# Refining a nanobody against a Nocardia polyketide cyclase family protein

The target is a Nocardia protein of the polyketide cyclase/dehydrase and lipid transport family, or possibly one domain of it. The binding site lies mainly on β-strands that mix hydrophobic and charged side chains, and extends to the amino terminus, a loop and a helix.

Target sequence: MTVVKIVGECAASAESAFRYVNDYRNLPRFLHGIQSFTPVGSRTEGVGAVFDGTMKLGPATLHSRVEVVRWEEGAAIGIKSIKGFDLESTFLFHPRGEDRSTVDAIVDYRVPGGLAGKALGRTIEPFVKIAVKHTNDNLLRQIAEFHARGAA

The binder is a 123-residue nanobody with three binding loops, CDR1, CDR2 and CDR3.

Starting sequence: QVKLEESGGGSVQAGGSLRLSCAASGHTFSDYLMGWFRQVPGKEREGVARINTVFGRTWYADSVRDRFTISQDNAKNTVYLQMNSLKLEDTAIYYCTLDDLVTVRSPDDPDVWGQGTQVTVSS

Folding the sequences together gives this model.
């Protein structure tokens, strides 16, 4: 069981931050190592939306089918794996003013049991730390740019 | 400051059950990795069970899997360890632990520790 949390102040409203993350087409732009993130079926937002995702972390390629299980407009988006690599994640958006917010991303992932799973976990851990830093930097910058375009 | 208040330790016969409680104060439950470690005198502390209070996801040491259950009550900011089918080797000081999920954290080195509660299993 490995838990990752990103907390960042963002030069954008919580509404802008939510809108940016809620658009699934933006995830490959900020998720470090993501190779694809595609909808399964017609629903692309809200509880019950399903996506197939593939992410490369160093030498490992991880695949998950995820379902949106939490969706609170302007406040929260949460997903849980239903197939593949075991993870659960949420984004939380906290207002701090008209042009300011705090964005939290919390990820809980679990490698398979046994010797192969332990080896996988040790292999990806340094790359997870790298991916967290790069994802955080990219996300906050991209949200701020998105917000600024909407205000102009 | 986060503080942890443990209760529920004591003596029990082998095969019996105990329920430990740990109340956290100073922070909400939504952002913590909480758990239990135990220590037999003269040995290193070992992780027993953990829960992610955001998702309710749990982890157990192999030695306690299927006998112990960790759970949470967010309304009371409390985590429980239900210990069933207790064995002589479960005798230890049990520590409630908390890791604040501010950054990437190793679950093997928690930030906050309770004072510990003795669990004694007798034949």
């Amino acid at each position: 069981m490995t838990v990752v949390k990103i907390v960042g102040e963002c030069a954008a409203s919580a509404e802008s931050a939510f809108r940016y993350v809620n658009d699934y087409r933006n995830l490959p732009r900020f998720l470090h190592g993501i190779q694809s993130f595609t909808p399964v079926g017609s629903r692309t937002e809200g509880v019950g939306a399903v996506f197939d995702g593939t992410m490369k972390l160093g030498p490992a390629t991880l695949h998950s089918r995820v379902e949106v299980v939490r969706w609170e407009e302007g406040a929260a988006i949460g997903i849980k794996s239903i197939k593949g690599f075991d993870l659960e994640s949420t984004f939380l958006f906290h207002p701090r003013g008209e042009d300011r917010s705090t964005v939290d991303a919390i990820v809980d992932y679990r490698v398979p049991g046994g010797l192969a799973g332990k080896a996988l976990g040790r292999t990806i851990e340094p790359f997870v730390k790298i991916a967290v830093k790069h994802t955080n930097d990219n996300l906050l910058r991209q949200i701020a740019e998105f917000h600024a375009r909407g205000a102009a | 400051q986060v503080k942890l208040e443990e209760s529920g330790g004591g003596s029990v016969q082998a095969g019996g059950s105990l329920r430990l409680s740990c109340a956290a104060s100073g922070h909400t439950f939504s952002d913590y990795l909480m758990g239990w470690f135990r220590q037999v005198p003269g040995k290193e502390r070992e992780g027993v069970a953990r829960i992610n209070t955001v998702f309710g996801r749990t982890w157990y040491a192999d030695s306690v899997r299927d006998r112990f259950t960790i759970s949470q009550d967010n309304a009371k900011n409390t985590v429980y360890l239900q210990m069933n089918s207790l064995k002589l080797e479960d005798t230890a000081i049990y520590y409630c632990t908390l890791d604040d999920l501010v950054t990437v954290r190793s679950p093997d080195d928690p930030d906050v520790w309770g004072q510990g509660t003795q669990v004694t299993v007798s034949s």

Residues are numbered sequentially along each chain, not by an antibody scheme. All structures and changes in binding are computed, not measured. Each step is made from the running best and compared with it.

## 1. Val102Thr

Binder Val102, in CDR3, only grazes target Lys5 and Val7. With Val102Thr, the predicted association seems to hold. Threonine still brushes Lys5, suggesting that this marginal position tolerates a hydroxyl group. The starting design remains the running best.

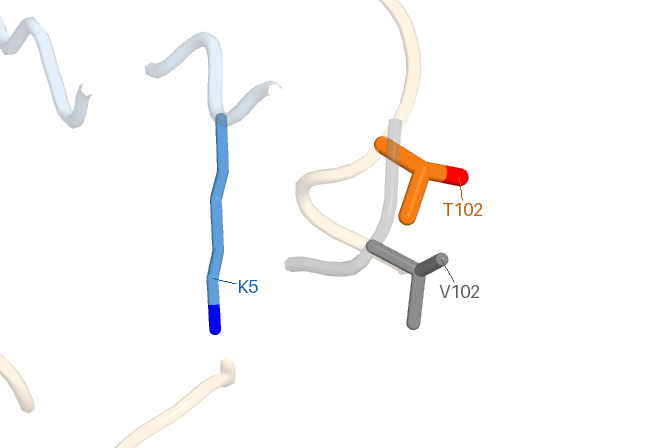
Val102Thr beside target Lys5, with the old side chain gray, the new one orange and the target residue blue. Each close-up shows one of several predicted models, with close polar atoms joined by dashes; the text follows the consensus of the predictions, so the two can differ.

## 2. Asn52Gly/Thr103Ser

Asn52 in CDR2 hydrogen-bonds to target Asp108, while Thr103 in CDR3 lightly touches target Lys5. As a result of Asn52Gly/Thr103Ser, predicted affinity decreases sharply. No reliable binding arrangement emerges, and the pair is dropped. Glycine may loosen CDR2, but the two effects cannot be separated.

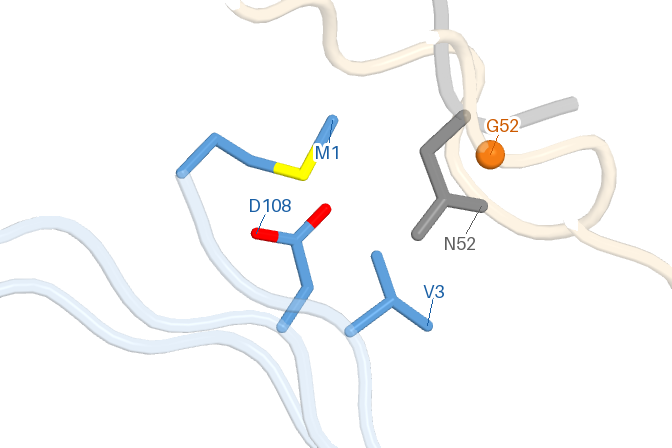
Asn52Gly near target Met1, Val3 and Asp108.

## 3. Leu33Phe

Leu33 in CDR1 rests against target Met1 and Val3. For the Leu33Phe variant, modelled binding probably deteriorates greatly. The binder can no longer be placed with confidence, so leucine stays. The rigid aromatic ring may be too bulky for this space.

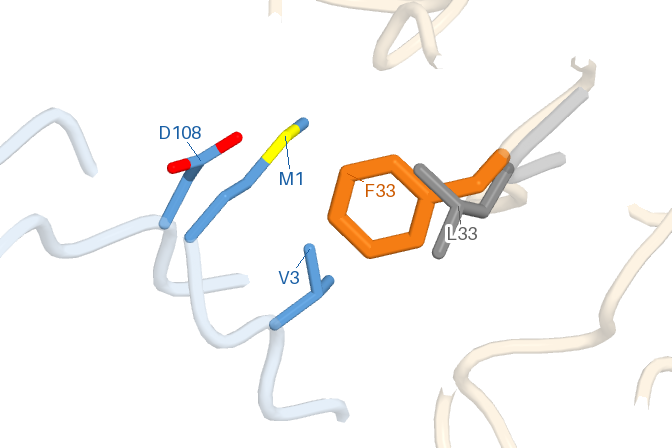
Leu33Phe overlaid on the earlier pose, near target Met1, Val3 and Asp108.

## 4. Leu33Ile/Asn52Val

Binder Leu33 contacts target Met1 and Val3, and binder Asn52 hydrogen-bonds to target Asp108. The predicted effect of Leu33Ile/Asn52Val is to raise affinity, and the variant becomes the running best.

Ile33 keeps both of leucine's partners, while Val52 trades the hydrogen bond for contact with Met1. Compact, branched side chains plausibly suit this hydrophobic patch, although neither substitution can be credited alone.

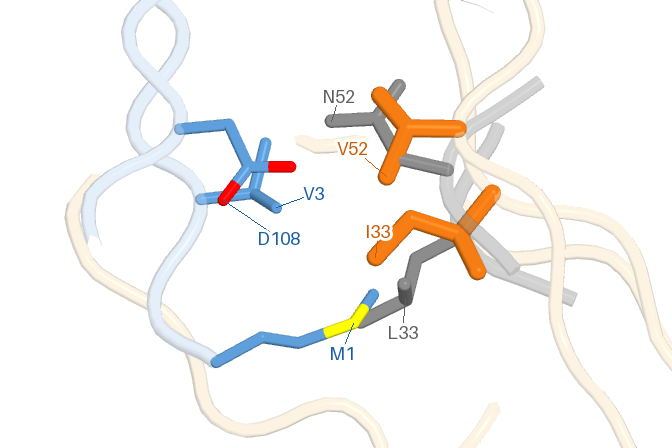
Leu33Ile/Asn52Val near target Met1, Val3 and Asp108.

## 5. Arg57Trp/Thr103Trp

Arg57 in CDR2 forms salt bridges with target Asp86 and Asp108, and lies against target Glu88 and near the like-charged Arg110. Binder Thr103 now shares a backbone hydrogen bond with target Lys5. Within the binder, the Arg57Trp/Thr103Trp change greatly decreases predicted affinity. No dependable complex results, and the pair is discarded. Lost charge pairing is a likely cause, though added bulk may contribute.

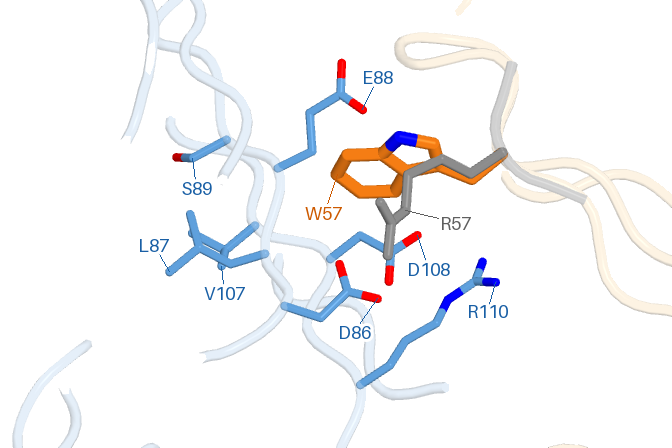
Arg57Trp overlaid on the earlier pose, near target Asp86, Glu88, Asp108 and Arg110.

## 6. Arg57Leu/Trp59Tyr

In CDR2, Arg57 pairs with the target aspartates and Trp59 leans on target Met1. With Arg57Leu/Trp59Tyr, the modelled association seems to deteriorate severely. The binder's placement becomes uncertain, and neither substitution is kept. Leucine cannot form salt bridges, and the smaller tyrosine ring may cover Met1 less well.

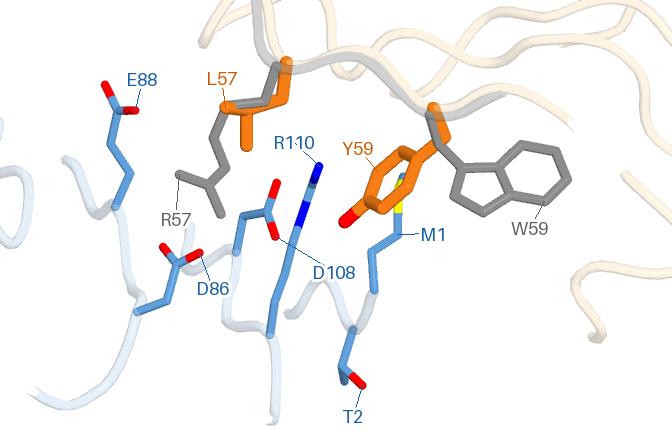
Arg57Leu/Trp59Tyr overlaid on the earlier pose, near target Met1, Asp86 and Asp108.

## 7. Phe55Ile/Arg105Gly

Phe55 in CDR2 lies across target Glu88, Ser89, Thr90, Ile106 and Asp108. Arg105 in CDR3 hydrogen-bonds to target Val3, backbone to backbone. As a result of Phe55Ile/Arg105Gly, computed affinity falls steeply. No convincing pose remains, and the pair is dropped. Isoleucine may lack the ring's reach, or glycine may make the paired backbone too flexible.

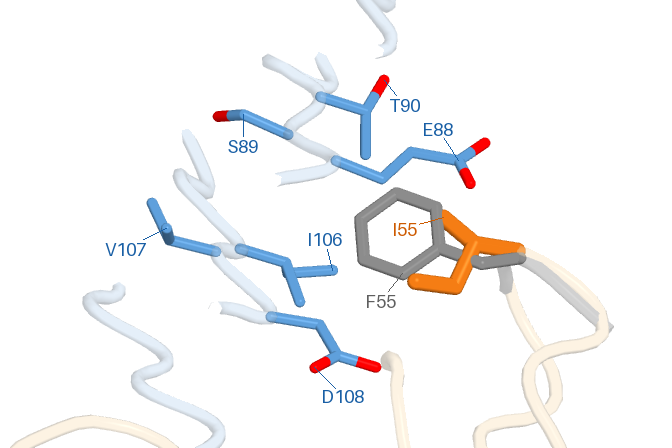
Phe55Ile overlaid on the earlier pose, near target Glu88, Thr90 and Ile106.

## 8. Phe29Leu/Phe55Met

Phe29 in CDR1 makes no lasting target contact, whereas binder Phe55 covers the strands around target Ile106. For the Phe29Leu/Phe55Met variant, predicted binding probably persists about unchanged, and the running best stands.

Met55 retains target Glu88, Ser89 and Ile106 but not Thr90 or Asp108, and binder Val104 gains contact with target Val132. A long, flexible, nonpolar side chain can apparently do much of the ring's work.

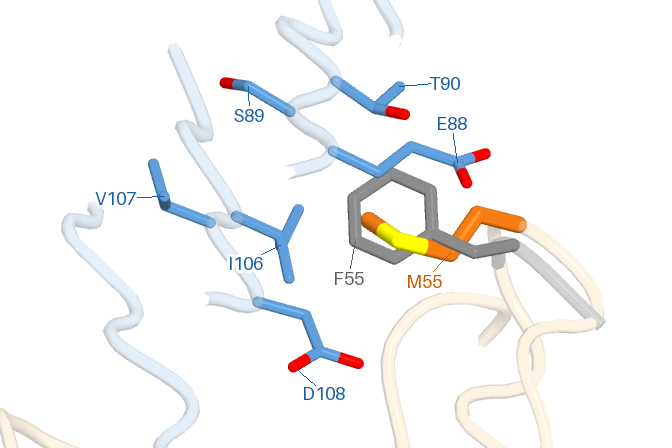
Phe55Met near target Glu88, Ser89, Thr90 and Ile106.

## 9. Arg57Tyr/Thr58Gln

Binder Arg57 bridges target Asp86 and Asp108, and its neighbor Thr58 makes a backbone hydrogen bond to target Arg110. The predicted effect of Arg57Tyr/Thr58Gln is to lower affinity greatly. The complex cannot be modelled reliably, and the pair is set aside. Removal of the positive charge is again a plausible cause.

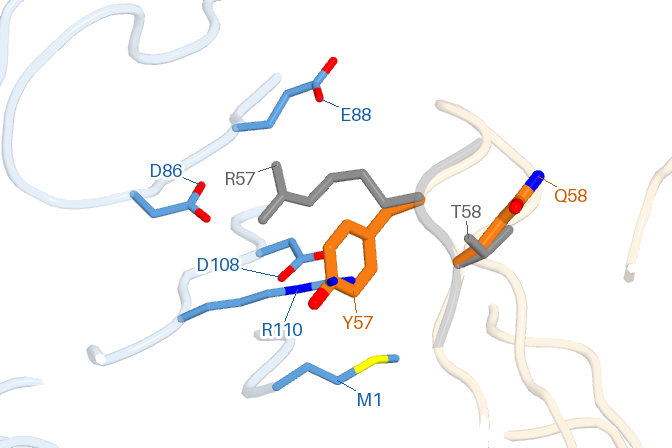
Arg57Tyr/Thr58Gln overlaid on the earlier pose, near target Asp86, Asp108 and Arg110.

## 10. Asp99Asn

Asp99 in CDR3 has no consistent contact with the target. Within the binder, the Asp99Asn change increases predicted affinity and is carried forward. Asn99 has no steady partner on the target either, although binder Val52 gains contact with target Val3. Removing the charge may alter how the loops settle, but direct contacts do not explain the gain.

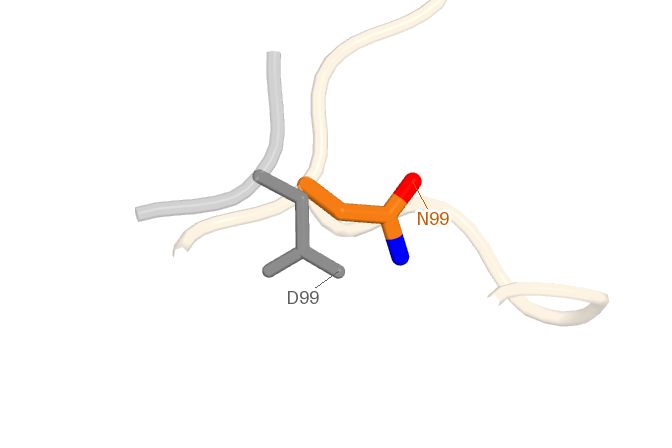
Asp99Asn, with no target residue close enough to be drawn.

## 11. Phe55Glu

The surface beneath binder Phe55 includes target Ile106, Glu88 and Asp108. With Phe55Glu, the predicted association seems to deteriorate badly. No trustworthy pose is found, so phenylalanine stays. A carboxylate is probably repelled by the acidic neighbors and is a poor partner for Ile106.

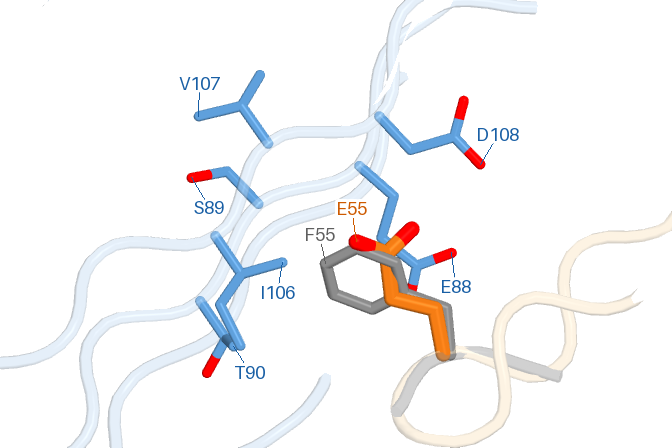
Phe55Glu overlaid on the earlier pose, near target Glu88, Ile106 and Asp108.

## 12. Arg50Phe/Ser106Pro

Arg50 in CDR2 rests on target Met1, while Ser106 in CDR3 lacks a persistent target contact. As a result of Arg50Phe/Ser106Pro, expected affinity decreases sharply, and the pair is discarded. Phe50 only skims Met1, Pro106 gains no partner, and binder Leu101 loses contact with target Lys5. The ring may fit poorly, or proline may distort CDR3.

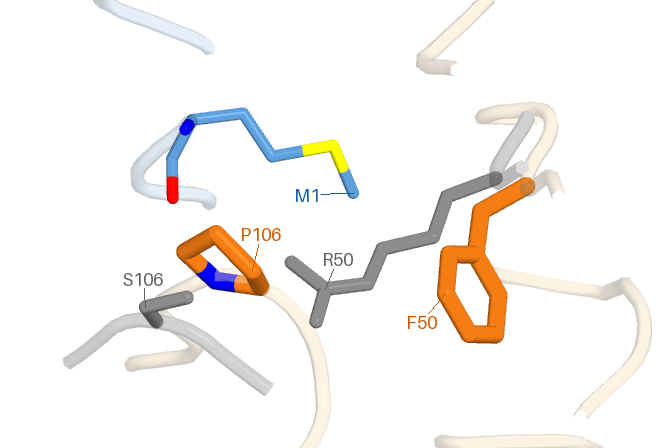
Arg50Phe/Ser106Pro with target Met1.

## 13. Asp31Asn/Arg57His

Asp31 in CDR1 forms a salt bridge with target Lys5, touches target Ile106 and sits near the target's like-charged Asp104. Binder Arg57 still pairs with target Asp86 and Asp108. For the Asp31Asn/Arg57His variant, computed binding probably deteriorates greatly. Its placement is unresolved, and it is not kept. Asparagine is neutral and histidine mostly so, which would weaken charge pairing in both loops.

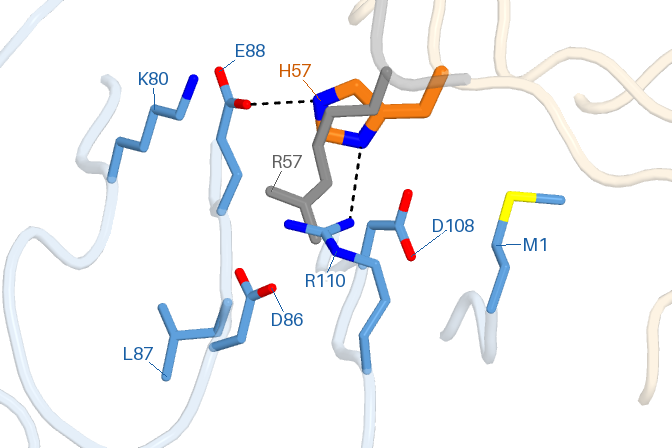
Arg57His near target Asp86, Glu88, Asp108 and Arg110.

## 14. Val102Thr/Val104Asp

In CDR3, Val102 grazes target Lys5, and Val104 lies against target Val4 and the helix residue Lys129. The predicted effect of Val102Thr/Val104Asp is to raise affinity, giving a new running best.

Thr102 has no steady target contact, while binder Asp104 forms a salt bridge with Lys129. Binder Arg57 also comes near the like-charged target Lys80. Because Val102Thr alone changed little in step 1, the salt bridge is the likelier source of the gain, though that comparison used an earlier design.

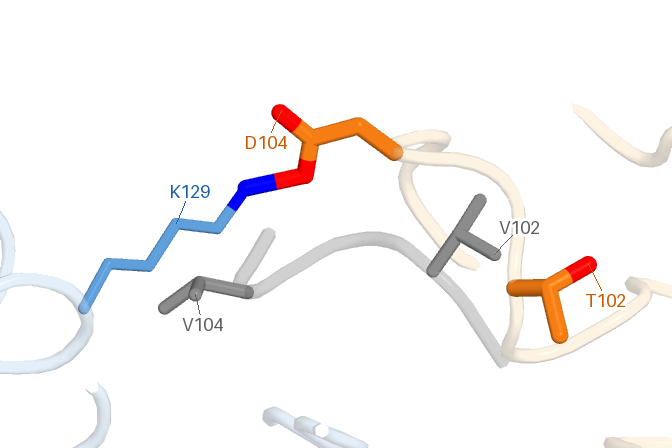
Val102Thr/Val104Asp with target Lys129, the old binder overlaid on the new pose.

## 15. Phe55Tyr/Pro107Ser

Binder Phe55 spans the patch around target Thr90 and Ile106, and Pro107 in CDR3 just reaches target Met1. Within the binder, the Phe55Tyr/Pro107Ser change greatly decreases predicted affinity. No well-defined complex emerges, and both are dropped. The added hydroxyl may be hard to bury, or losing proline may slacken CDR3.

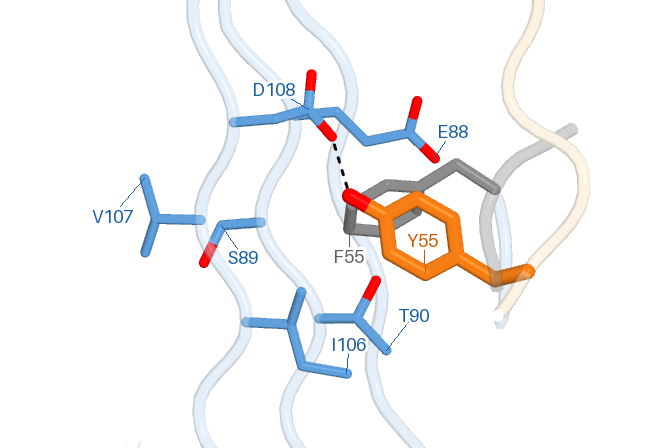
Phe55Tyr near target Glu88, Thr90, Ile106 and Asp108.

## 16. Phe55His

Binder Phe55 contacts target Glu88, Ser89, Thr90, Ile106 and Asp108. With Phe55His, the modelled association seems to deteriorate severely, so the running best stands.

His55 touches Glu88 and hydrogen-bonds to Thr90 and Asp108, but leaves Ser89 and Ile106. Binder Ile33 loses target Met1, and binder Val52 shifts from target Val3 to Met1. The new hydrogen bonds apparently cannot repay the lost nonpolar packing.

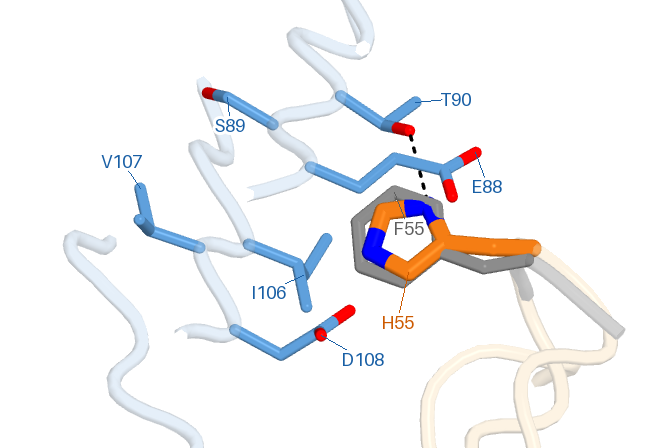
Phe55His near target Glu88, Thr90, Ile106 and Asp108.

## 17. Ile33Leu/Leu101Phe

Binder Ile33 touches target Met1 and Val3, and Leu101 in CDR3 touches target Val3 and Lys5. As a result of Ile33Leu/Leu101Phe, predicted affinity drops steeply, and neither is retained. Phe101 keeps the same partners, but Leu33 and binder Val52 both lose Val3. The larger ring may crowd its neighbors away, or leucine may now fit less well at position 33.

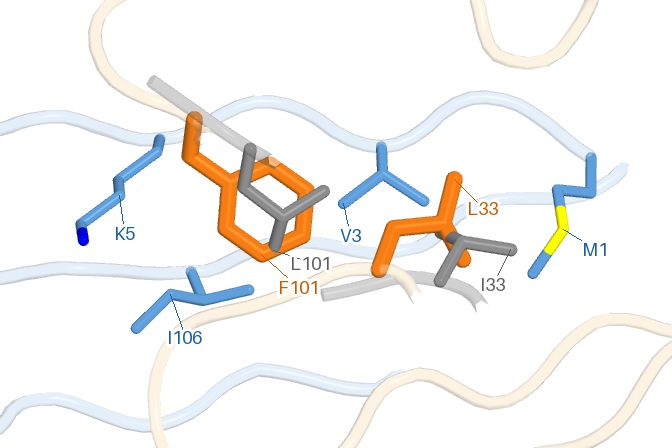
Ile33Leu/Leu101Phe near target Met1, Val3 and Lys5.

## 18. Thr53Ser/Val54Ile

In CDR2, Thr53 has no stable target contact, and Val54 rests on target Ile106. For the Thr53Ser/Val54Ile variant, predicted binding probably improves, and both substitutions are kept. Ser53 gains no contact, whereas Ile54 reaches target Thr90 and Leu92 as well as Ile106. Its extra carbon plausibly buries more surface, although serine may also contribute.

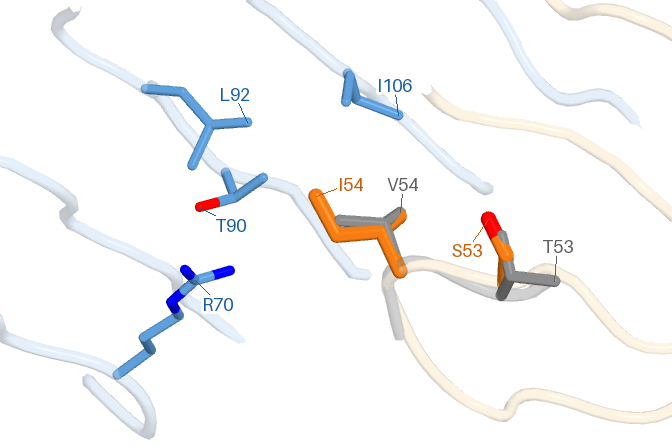
Thr53Ser/Val54Ile near target Arg70, Thr90, Leu92 and Ile106.

## What the target wants from a binder

The best design overall carries Leu33Ile/Asn52Val/Thr53Ser/Val54Ile/Asp99Asn/Val102Thr/Val104Asp. It is predicted to bind far better than the starting design, with a confidently modelled interface.

Final sequence: QVKLEESGGGSVQAGGSLRLSCAASGHTFSDYIMGWFRQVPGKEREGVARIVSIFGRTWYADSVRDRFTISQDNAKNTVYLQMNSLKLEDTAIYYCTLNDLTTDRSPDDPDVWGQGTQVTVSS

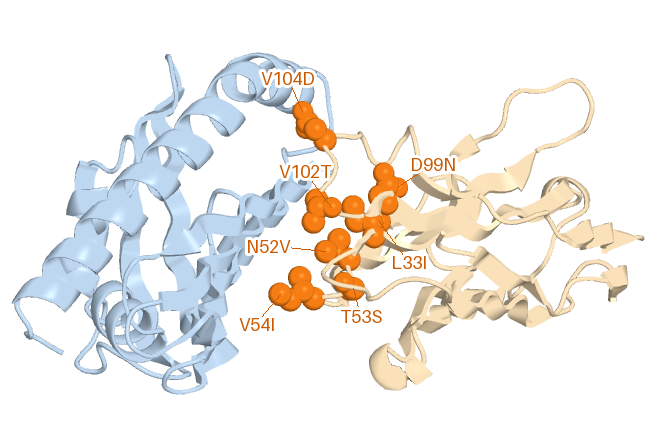
The final complex, with the target pale blue, the binder pale orange and side chains that differ from the start as orange spheres.

The predictions favor closely fitted hydrophobic side chains on two patches. Around target Met1 and Val3, these are binder Ile33, Val52 and Leu101, with Arg50 and Trp59 also covering Met1. Around target Thr90 and Ile106, they are binder Ile54 and Phe55, with methionine apparently tolerated at 55.

They also favor complementary charges around these patches: binder Arg57 against target Asp86 and Asp108, binder Asp31 against target Lys5, and binder Asp104 against target Lys129. Every variant lacking Arg57 fares far worse, although each carries a second substitution. Away from direct contact, neutral asparagine is preferred to aspartate at binder position 99.

The clearest things to avoid in the binder are phenylalanine at 33 and acidic or polar side chains at 55, even those that add hydrogen bonds. Less certainly, because they appear only in paired substitutions, the predictions also disfavor new aromatic rings at 50, 101 and 103, and glycine at 52 and 105.